# Tuning an antibody against a Halolamina pyrophosphohydrolase

The target is pyrimidine (deoxy)nucleoside triphosphate pyrophosphohydrolase from Halolamina: MSRQFAVTQKAVLFGPERRLLLLENEAGVWELPGGQLHTGEQPVPGLQRAIRETTGLDASVDGPILNSAWEIDEGGAFAAVYRARSPTEQATLAGDHVRAVWLAPDEALERDLNSTQKRAIELAGDS

The starting antibody Fv, numbered sequentially along each chain: VH: EVQLVQSGAEVKKPGASVKVSCKASGYGFNLRPIHWVRQAPGQGLEWIGGISPITGRIKYRRKFQGRVTMTADTSTSTVYMELSSLRSEDTAVYYCTRPAILADFDNNDYWGQGTLVTVSS VL: DVQVTQSPSSLSASVGDRVTITCRSSQSLGSSSQSGYFSWYLHKPGKAPQLLIYGASNRASGVPDRFSGSGSGTDFTLTISSLQPEDFATYYCLQLRRRTLTFGQGTKVEIK

Structure prediction before any mutation:
Amino acid sequence: MSRQFAVTQKAVLFGPERRLLLLENEAGVWELPGGQLHTGEQPVPGLQRAIRETTGLDASVDGPILNSAWEIDEGGAFAAVYRARSPTEQATLAGDHVRAVWLAPDEALERDLNSTQKRAIELAGDS
Amino acid sequence: EVQLVQSGAEVKKPGASVKVSCKASGYGFNLRPIHWVRQAPGQGLEWIGGISPITGRIKYRRKFQGRVTMTADTSTSTVYMELSSLRSEDTAVYYCTRPAILADFDNNDYWGQGTLVTVSS
Amino acid sequence: DVQVTQSPSSLSASVGDRVTITCRSSQSLGSSSQSGYFSWYLHKPGKAPQLLIYGASNRASGVPDRFSGSGSGTDFTLTISSLQPEDFATYYCLQLRRRTLTFGQGTKVEIK
Repeated sequence: MSRQFAVTQKAVLFGPERRLLLLENEAGVWELPGGQLHTGEQPVPGLQRAIRETTGLDASVDGPILNSAWEIDEGGAFAAVYRARSPTEQATLAGDHVRAVWLAPDEALERDLNSTQKRAIELAGDS
Repeated sequence: EVQLVQSGAEVKKPGASVKVSCKASGYGFNLRPIHWVRQAPGQGLEWIGGISPITGRIKYRRKFQGRVTMTADTSTSTVYMELSSLRSEDTAVYYCTRPAILADFDNNDYWGQGTLVTVSS
Repeated sequence: DVQVTQSPSSLSASVGDRVTITCRSSQSLGSSSQSGYFSWYLHKPGKAPQLLIYGASNRASGVPDRFSGSGSGTDFTLTISSLQPEDFATYYCLQLRRRTLTFGQGTKVEIK
């Protein structure tokens, strides 16, 4: 049985006011919007689908800014993080997310994000 | 390695209060929500409540609403659980935990060593 | 309030036996990521609970491959394929939903 990676895609998703979106999940953990890539999906369409399913937003994806991988017990996990834009901040939450906030990058960096997500926010803000 | 280190055992009389601390130590700690769980003698594991240390958001099991207070001090990476109006059935080992979930980037599980609270007259 | 019903409450087994423990939640977790909030723990007296399975089916670091988890929605199963002497303990499932932890009642696995 070959080892495989679960693929997750996330977005530093900016609205029109230079704020980015963070979501709080059912565990009380803050994260960037996104989700798992499905078999048969291309990366950008898959990320746009995940953002729409969780937030109702139609994102324009500008491009990848970093990726990371880590071990999980029966294989690996891989994450790719993209810069993206939404034409509005009017999100409608679905799935397992319970809150959405739009924050300036400096404010977002104060949340309990992991180091990969924080680095992505820093990189997205520099460009 | 991240560890959750709890304060020591306590003996209390009925009607008193107890405050248990849980300090995160070690490298790389992130401040995901911390939960309190207890086990009374001969009983199963029972959730008491949880606190998000950064935002201060709190949720208590309904059974404990009105008797429990949870607080956090992010400058010392410590959370606290205070249980008031103690009864003999509150005798238990109390644990703090940051449970594992399948989440991006960090799936680690952490439990404190437990704090025995004995309530006796 | 979510209820999680764990069965059996106890069982007697011999070394080498296959053991199956089930949990049923009163509420589905919802989305395709729903299993990410379901875990299995082993608990022995005098020690903190030990994580076995997280995300319904992922073994924690250092957990032997005789332990496996499965399930989705409301029904979850822990399987020990060949019971070992160190596996005699009490097992708990745990569901996290809306910042709330709900444990099953526990299953005590005793030597036959």

All structures and binding effects here are predictions from modelled interfaces, not measurements.

## Around the binding loops

Q: What do heavy-chain p.Arg32Tyr, p.Pro33Leu and p.Ile54Arg do to a starting design whose placement, and therefore contacts, remain uncertain?

A: The variant comes out behind in the prediction. Its placement is also uncertain, so contacts cannot explain why.

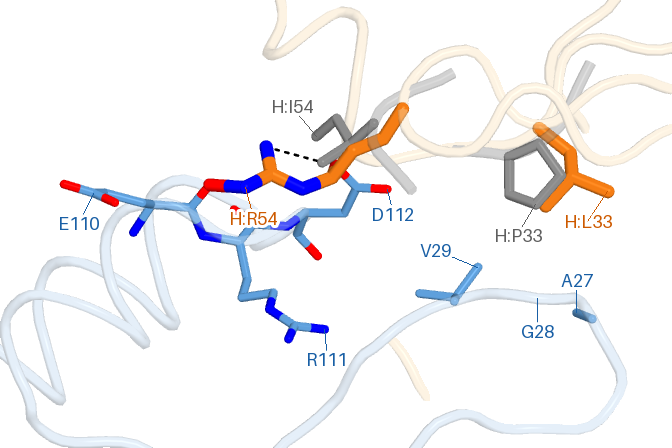
Heavy-chain p.Ile54Arg and p.Pro33Leu, with old side chains gray, new ones orange, and target residues including Val29 and Asp112 blue. Only one of the repeated predictions is pictured each time, with dashes for its possible hydrogen bonds; the text counts only contacts that most of the models share.

Q: How about heavy-chain p.Pro33Asp and p.Asn108Glu with light-chain p.Tyr37Leu?

A: The prediction puts this round behind the start. It adds acidic groups and removes an aromatic ring without settling into a reliable position.

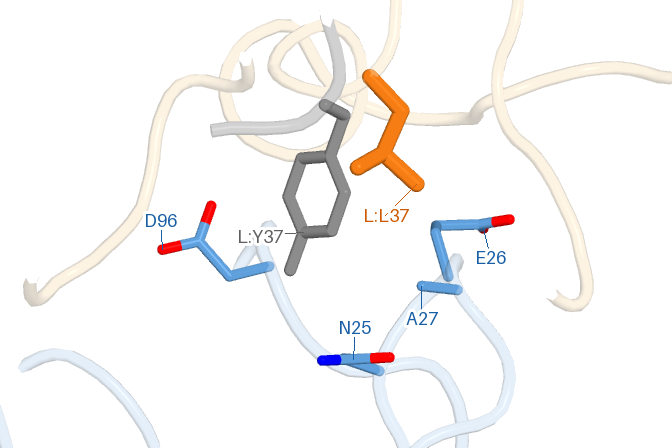
Light-chain p.Tyr37Leu with target Asn25, Glu26, Ala27 and Asp96.

Q: What if heavy-chain p.Arg32Tyr accompanies heavy-chain p.Phe105Arg?

A: The pair falls behind the start, again with no trustworthy contacts to interpret.

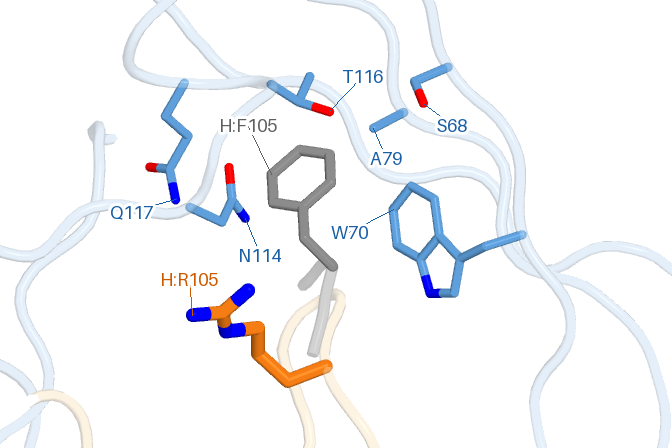
Heavy-chain p.Phe105Arg with target Trp70, Asn114 and Gln117.

Q: How do heavy-chain p.Ile54Pro and light-chain p.Tyr37Glu and p.Arg98Trp fare?

A: They come out behind in the prediction, and the docking remains unresolved.

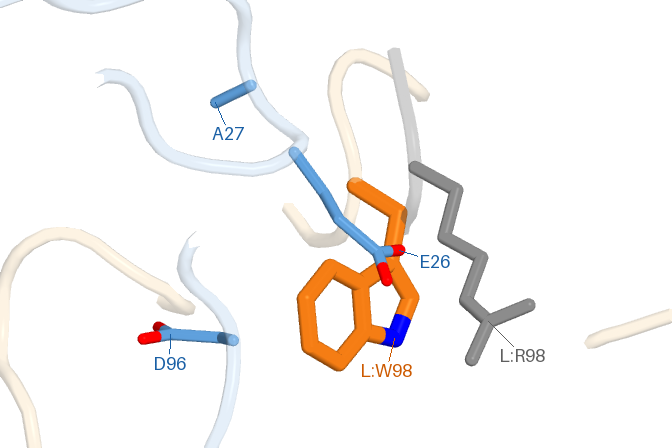
Light-chain p.Arg98Trp with target Glu26, Ala27 and Asp96.

Q: And heavy-chain p.Arg32Phe and p.Phe105His with light-chain p.Arg97His?

A: This set lands behind the start, in a model too uncertain to offer a reason.

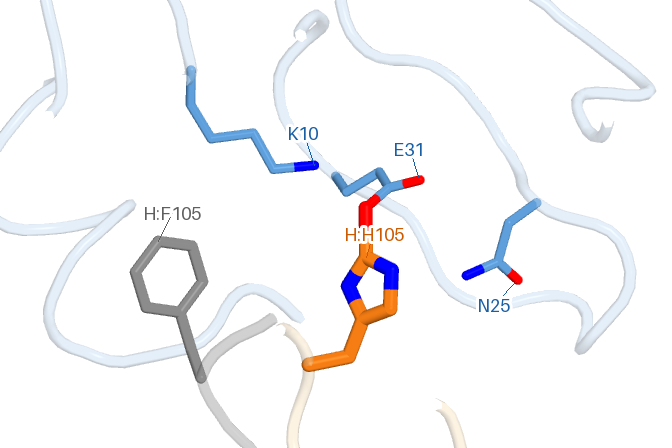
Heavy-chain p.Phe105His with target Lys10, Asn25 and Glu31, the old binder overlaid on the new pose.

Q: What happens with light-chain p.Ser31Gln and p.Leu96Asp?

A: The variant comes out behind, with no dependable placement. The start remains the best design so far.

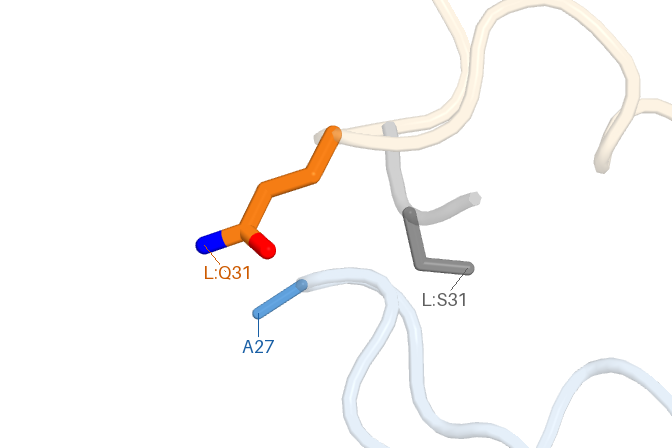
Light-chain p.Ser31Gln with target Ala27, the old binder overlaid on the new pose.

## The heavy-chain loops

Q: What comes of heavy-chain p.Ile54Tyr and p.Thr55Glu in CDR-H2, plus p.Asn107Pro in CDR-H3?

A: They come out ahead in the prediction and are carried forward. Contacts are now readable: heavy-chain Tyr54 rests against target Glu110 and hydrogen-bonds to its side chain and backbone. Heavy-chain Glu55 lies against target Trp30 and forms a salt bridge with Arg111, while heavy-chain Pro107 makes no lasting contact. The charge pairing may help anchor the loop, though no swap is tested alone.

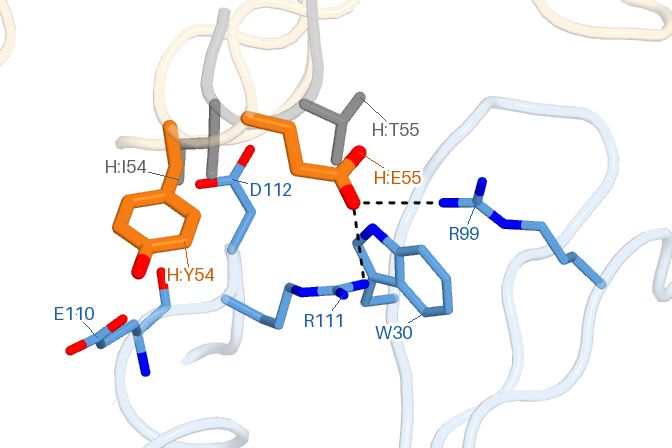
Heavy-chain p.Thr55Glu and p.Ile54Tyr with target Trp30, Glu110 and Arg111.

Q: Heavy-chain Tyr54 holds target Glu110, and heavy-chain Ile101 in CDR-H3 touches target Ala27 and Val29. What do p.Tyr54Ile and p.Ile101Thr change?

A: The pair moves ahead, becoming the best design so far. The restored Ile54 meets target Asp112, and Thr101 keeps the neighbours isoleucine had. Heavy-chain Asp104 and Pro107 reach target Asn114 and Ile72 respectively, while light-chain Tyr37 leaves target Ala27. Tyr54's hydrogen bonds appear dispensable, and the smaller, more polar threonine may fit better, but either swap could be responsible.

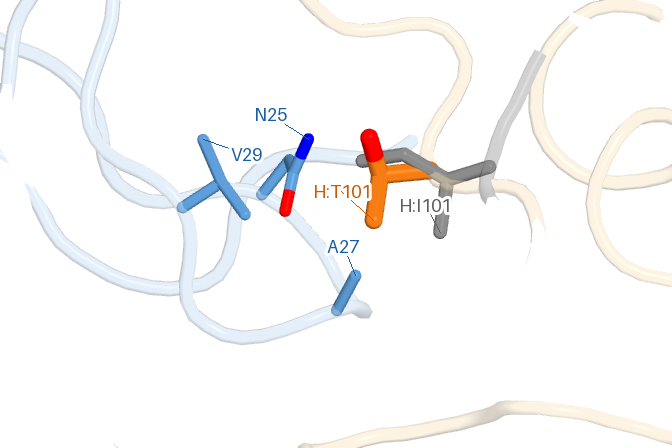
Heavy-chain p.Ile101Thr with target Asn25, Ala27 and Val29.

Q: In CDR-H1, the backbone of heavy-chain Leu31 hydrogen-bonds to target Asp112. How does p.Leu31Arg fare?

A: It comes out behind and is dropped. Arg31 leans on target Asn114 instead, and heavy-chain Asp104 loses touch with that residue, although light-chain Tyr37 regains target Ala27. The lost backbone bond may outweigh these gains. A positive charge near an aspartate does not guarantee a salt bridge.

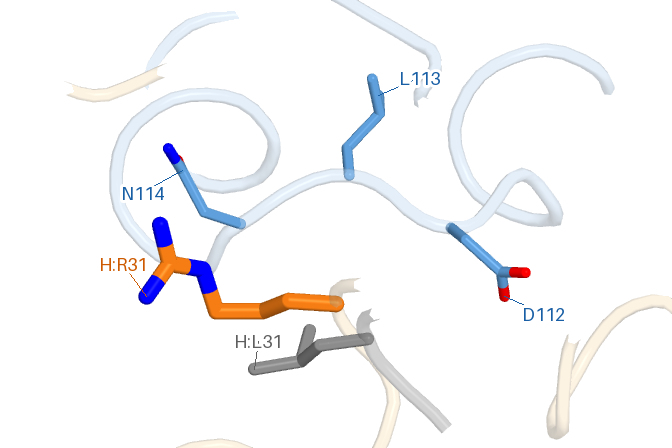
Heavy-chain p.Leu31Arg with target Asp112, Leu113 and Asn114.

Q: Heavy-chain Pro107 sits against target Ile72. What does p.Pro107Asn, a return to the starting residue, do?

A: It comes out far ahead in the prediction and is kept. Asn107 has no steady partner, but heavy-chain Arg57 gains a hydrogen bond to the backbone of target Gly28. Heavy-chain Asp104 trades target Asn114 for a salt bridge with Lys10, despite approaching the negatively charged Glu31. Proline restricts the backbone, so removing it plausibly lets CDR-H3 settle better.

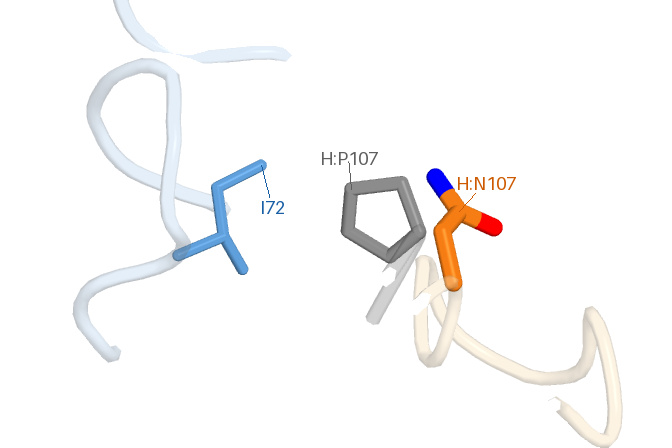
Heavy-chain p.Pro107Asn with target Ile72.

## CDR-L1 and CDR-H3

Q: Heavy-chain Ala103 grazes target Asn25, Val29 and Glu31, and light-chain Gln34 skims target Asp96. Light-chain Tyr37 contacts target Asn25, Glu26 and Asp96, hydrogen-bonding to Asn25. What follows from heavy-chain p.Ala103Thr with light-chain p.Gln34Ser and p.Tyr37Phe?

A: The prediction places this round ahead, and all three swaps stay. Thr103 fits against target Glu31, while Ser34 touches target Gly95 and hydrogen-bonds to Asp96. Phe37 gives up tyrosine's hydrogen bond but keeps its neighbours and adds target Ala27. Light-chain Leu29 and Gly30 also engage target Glu26, and heavy-chain Pro33 meets target Val29. Trimmer side chains may let CDR-L1 sit closer, though the credit cannot be divided.

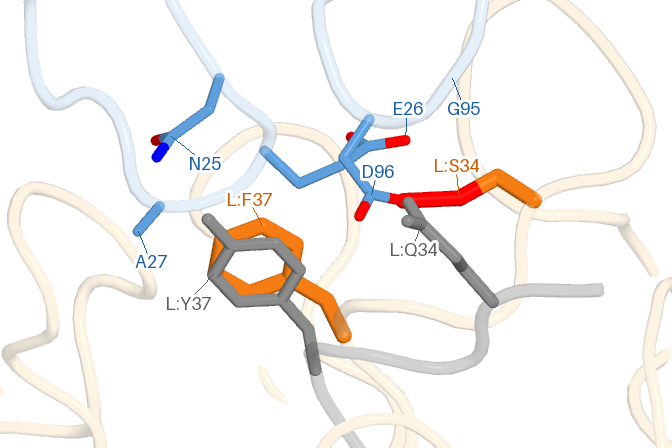
Light-chain p.Tyr37Phe and p.Gln34Ser with target Asn25, Glu26, Ala27, Gly95 and Asp96.

## Around target Val29 and Asp112

Q: Heavy-chain Arg32 forms a salt bridge with target Asp112 and hydrogen-bonds to its backbone. Heavy-chain Thr101 bonds through its own backbone to target Asn25, and both residues touch target Val29. What about p.Arg32Met with p.Thr101His?

A: The pair ends up far behind and is discarded. Met32 only brushes Asp112, whereas His101 retains threonine's contacts. Heavy-chain Glu55 now sits near the like charge of Asp112, and heavy-chain Asp104 loses its hydrogen bond to target Gln117, although light-chain Arg98 gains a backbone-to-backbone bond with target Glu26. Losing a positive charge among these acids is a likely cost, but histidine's bulk may contribute.

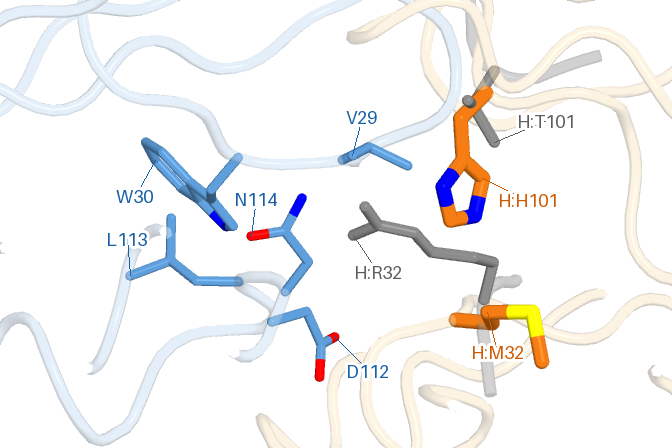
Heavy-chain p.Arg32Met and p.Thr101His with target Val29, Trp30 and Asp112.

Q: With heavy-chain Thr101 contacting target Asn25 and Val29, and light-chain Arg97 in CDR-L3 just reaching target Glu26, how do p.Thr101Tyr and p.Arg97Asn do?

A: They come out far behind in the prediction, and neither is kept. Tyr101 lies against target Ala27 and Val29 but lacks the bond to Asn25. Asn97 hydrogen-bonds to Glu26, which light-chain Leu29 no longer touches. Light-chain Ser31 loses a bond to target His97 and gains one to Gly95, and heavy-chain Thr103 trades packing for a hydrogen bond at target Glu31. The large ring may unsettle nearby loops, though its effect is not isolated.

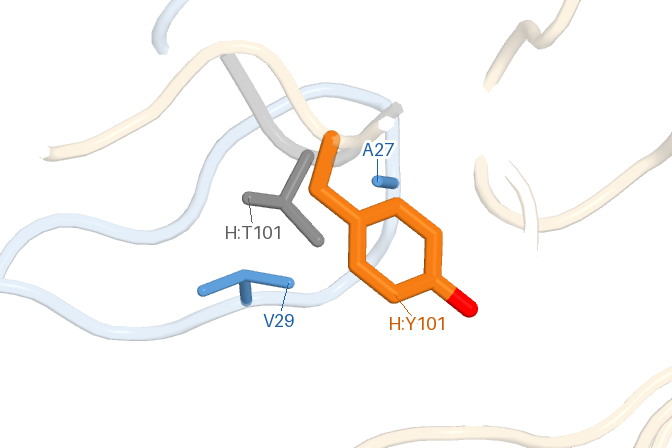
Heavy-chain p.Thr101Tyr with target Ala27 and Val29.

Q: What does heavy-chain p.Arg32Tyr do alone, replacing the arginine that spans target Val29 and Asp112?

A: It falls far behind the best design so far. Tyr32 finds no stable contact, heavy-chain Pro33 leaves Val29, and heavy-chain Glu55 releases Asp112. A new salt bridge between light-chain Arg99 and target Glu24 does not compensate. Arginine's reach and charge probably hold this patch together, consistent with every round that replaces it.

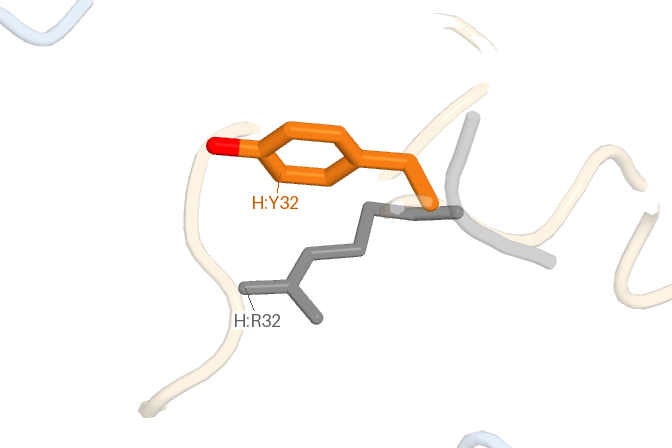
Heavy-chain p.Arg32Tyr, the old binder overlaid on the new pose, with no target residue near enough to draw.

## The whole interface

The overall best design carries heavy-chain p.Thr55Glu, p.Ile101Thr and p.Ala103Thr with light-chain p.Gln34Ser and p.Tyr37Phe. It comes out far ahead of the start, with a confidently predicted interface.

Its sequence: VH: EVQLVQSGAEVKKPGASVKVSCKASGYGFNLRPIHWVRQAPGQGLEWIGGISPIEGRIKYRRKFQGRVTMTADTSTSTVYMELSSLRSEDTAVYYCTRPATLTDFDNNDYWGQGTLVTVSS VL: DVQVTQSPSSLSASVGDRVTITCRSSQSLGSSSSSGFFSWYLHKPGKAPQLLIYGASNRASGVPDRFSGSGSGTDFTLTISSLQPEDFATYYCLQLRRRTLTFGQGTKVEIK

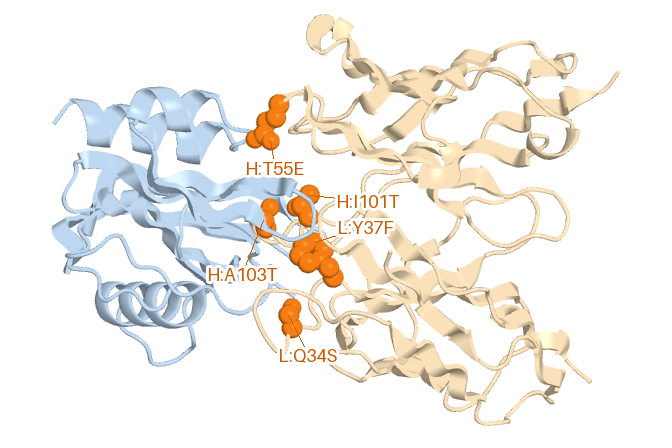
The final complex, with the target pale blue, the binder pale orange and side chains that differ from the start as orange spheres.

On the heavy chain, the predictions favor arginine at 32 against target Asp112, supported by a hydrogen-bonding glutamate at 55. In CDR-H3, acidic Asp104 pairs with target Lys10, and aromatic Phe105 covers a target patch including Ala6, Val7, Ile72 and Ala77. Compact threonines appear to suit positions 101 and 103, though only combined swaps test them.

On the light chain, the favored design uses small polar Ser31 and Ser34 along the target's Leu93–His97 loop, an aromatic ring at 37, and backbone bonds from Gly30, Arg98 and Arg99 to target Glu26.

The predictions argue against replacing heavy-chain Arg32, and against heavy-chain arginine at 31, proline at 107 and, less certainly, bulky rings at 101.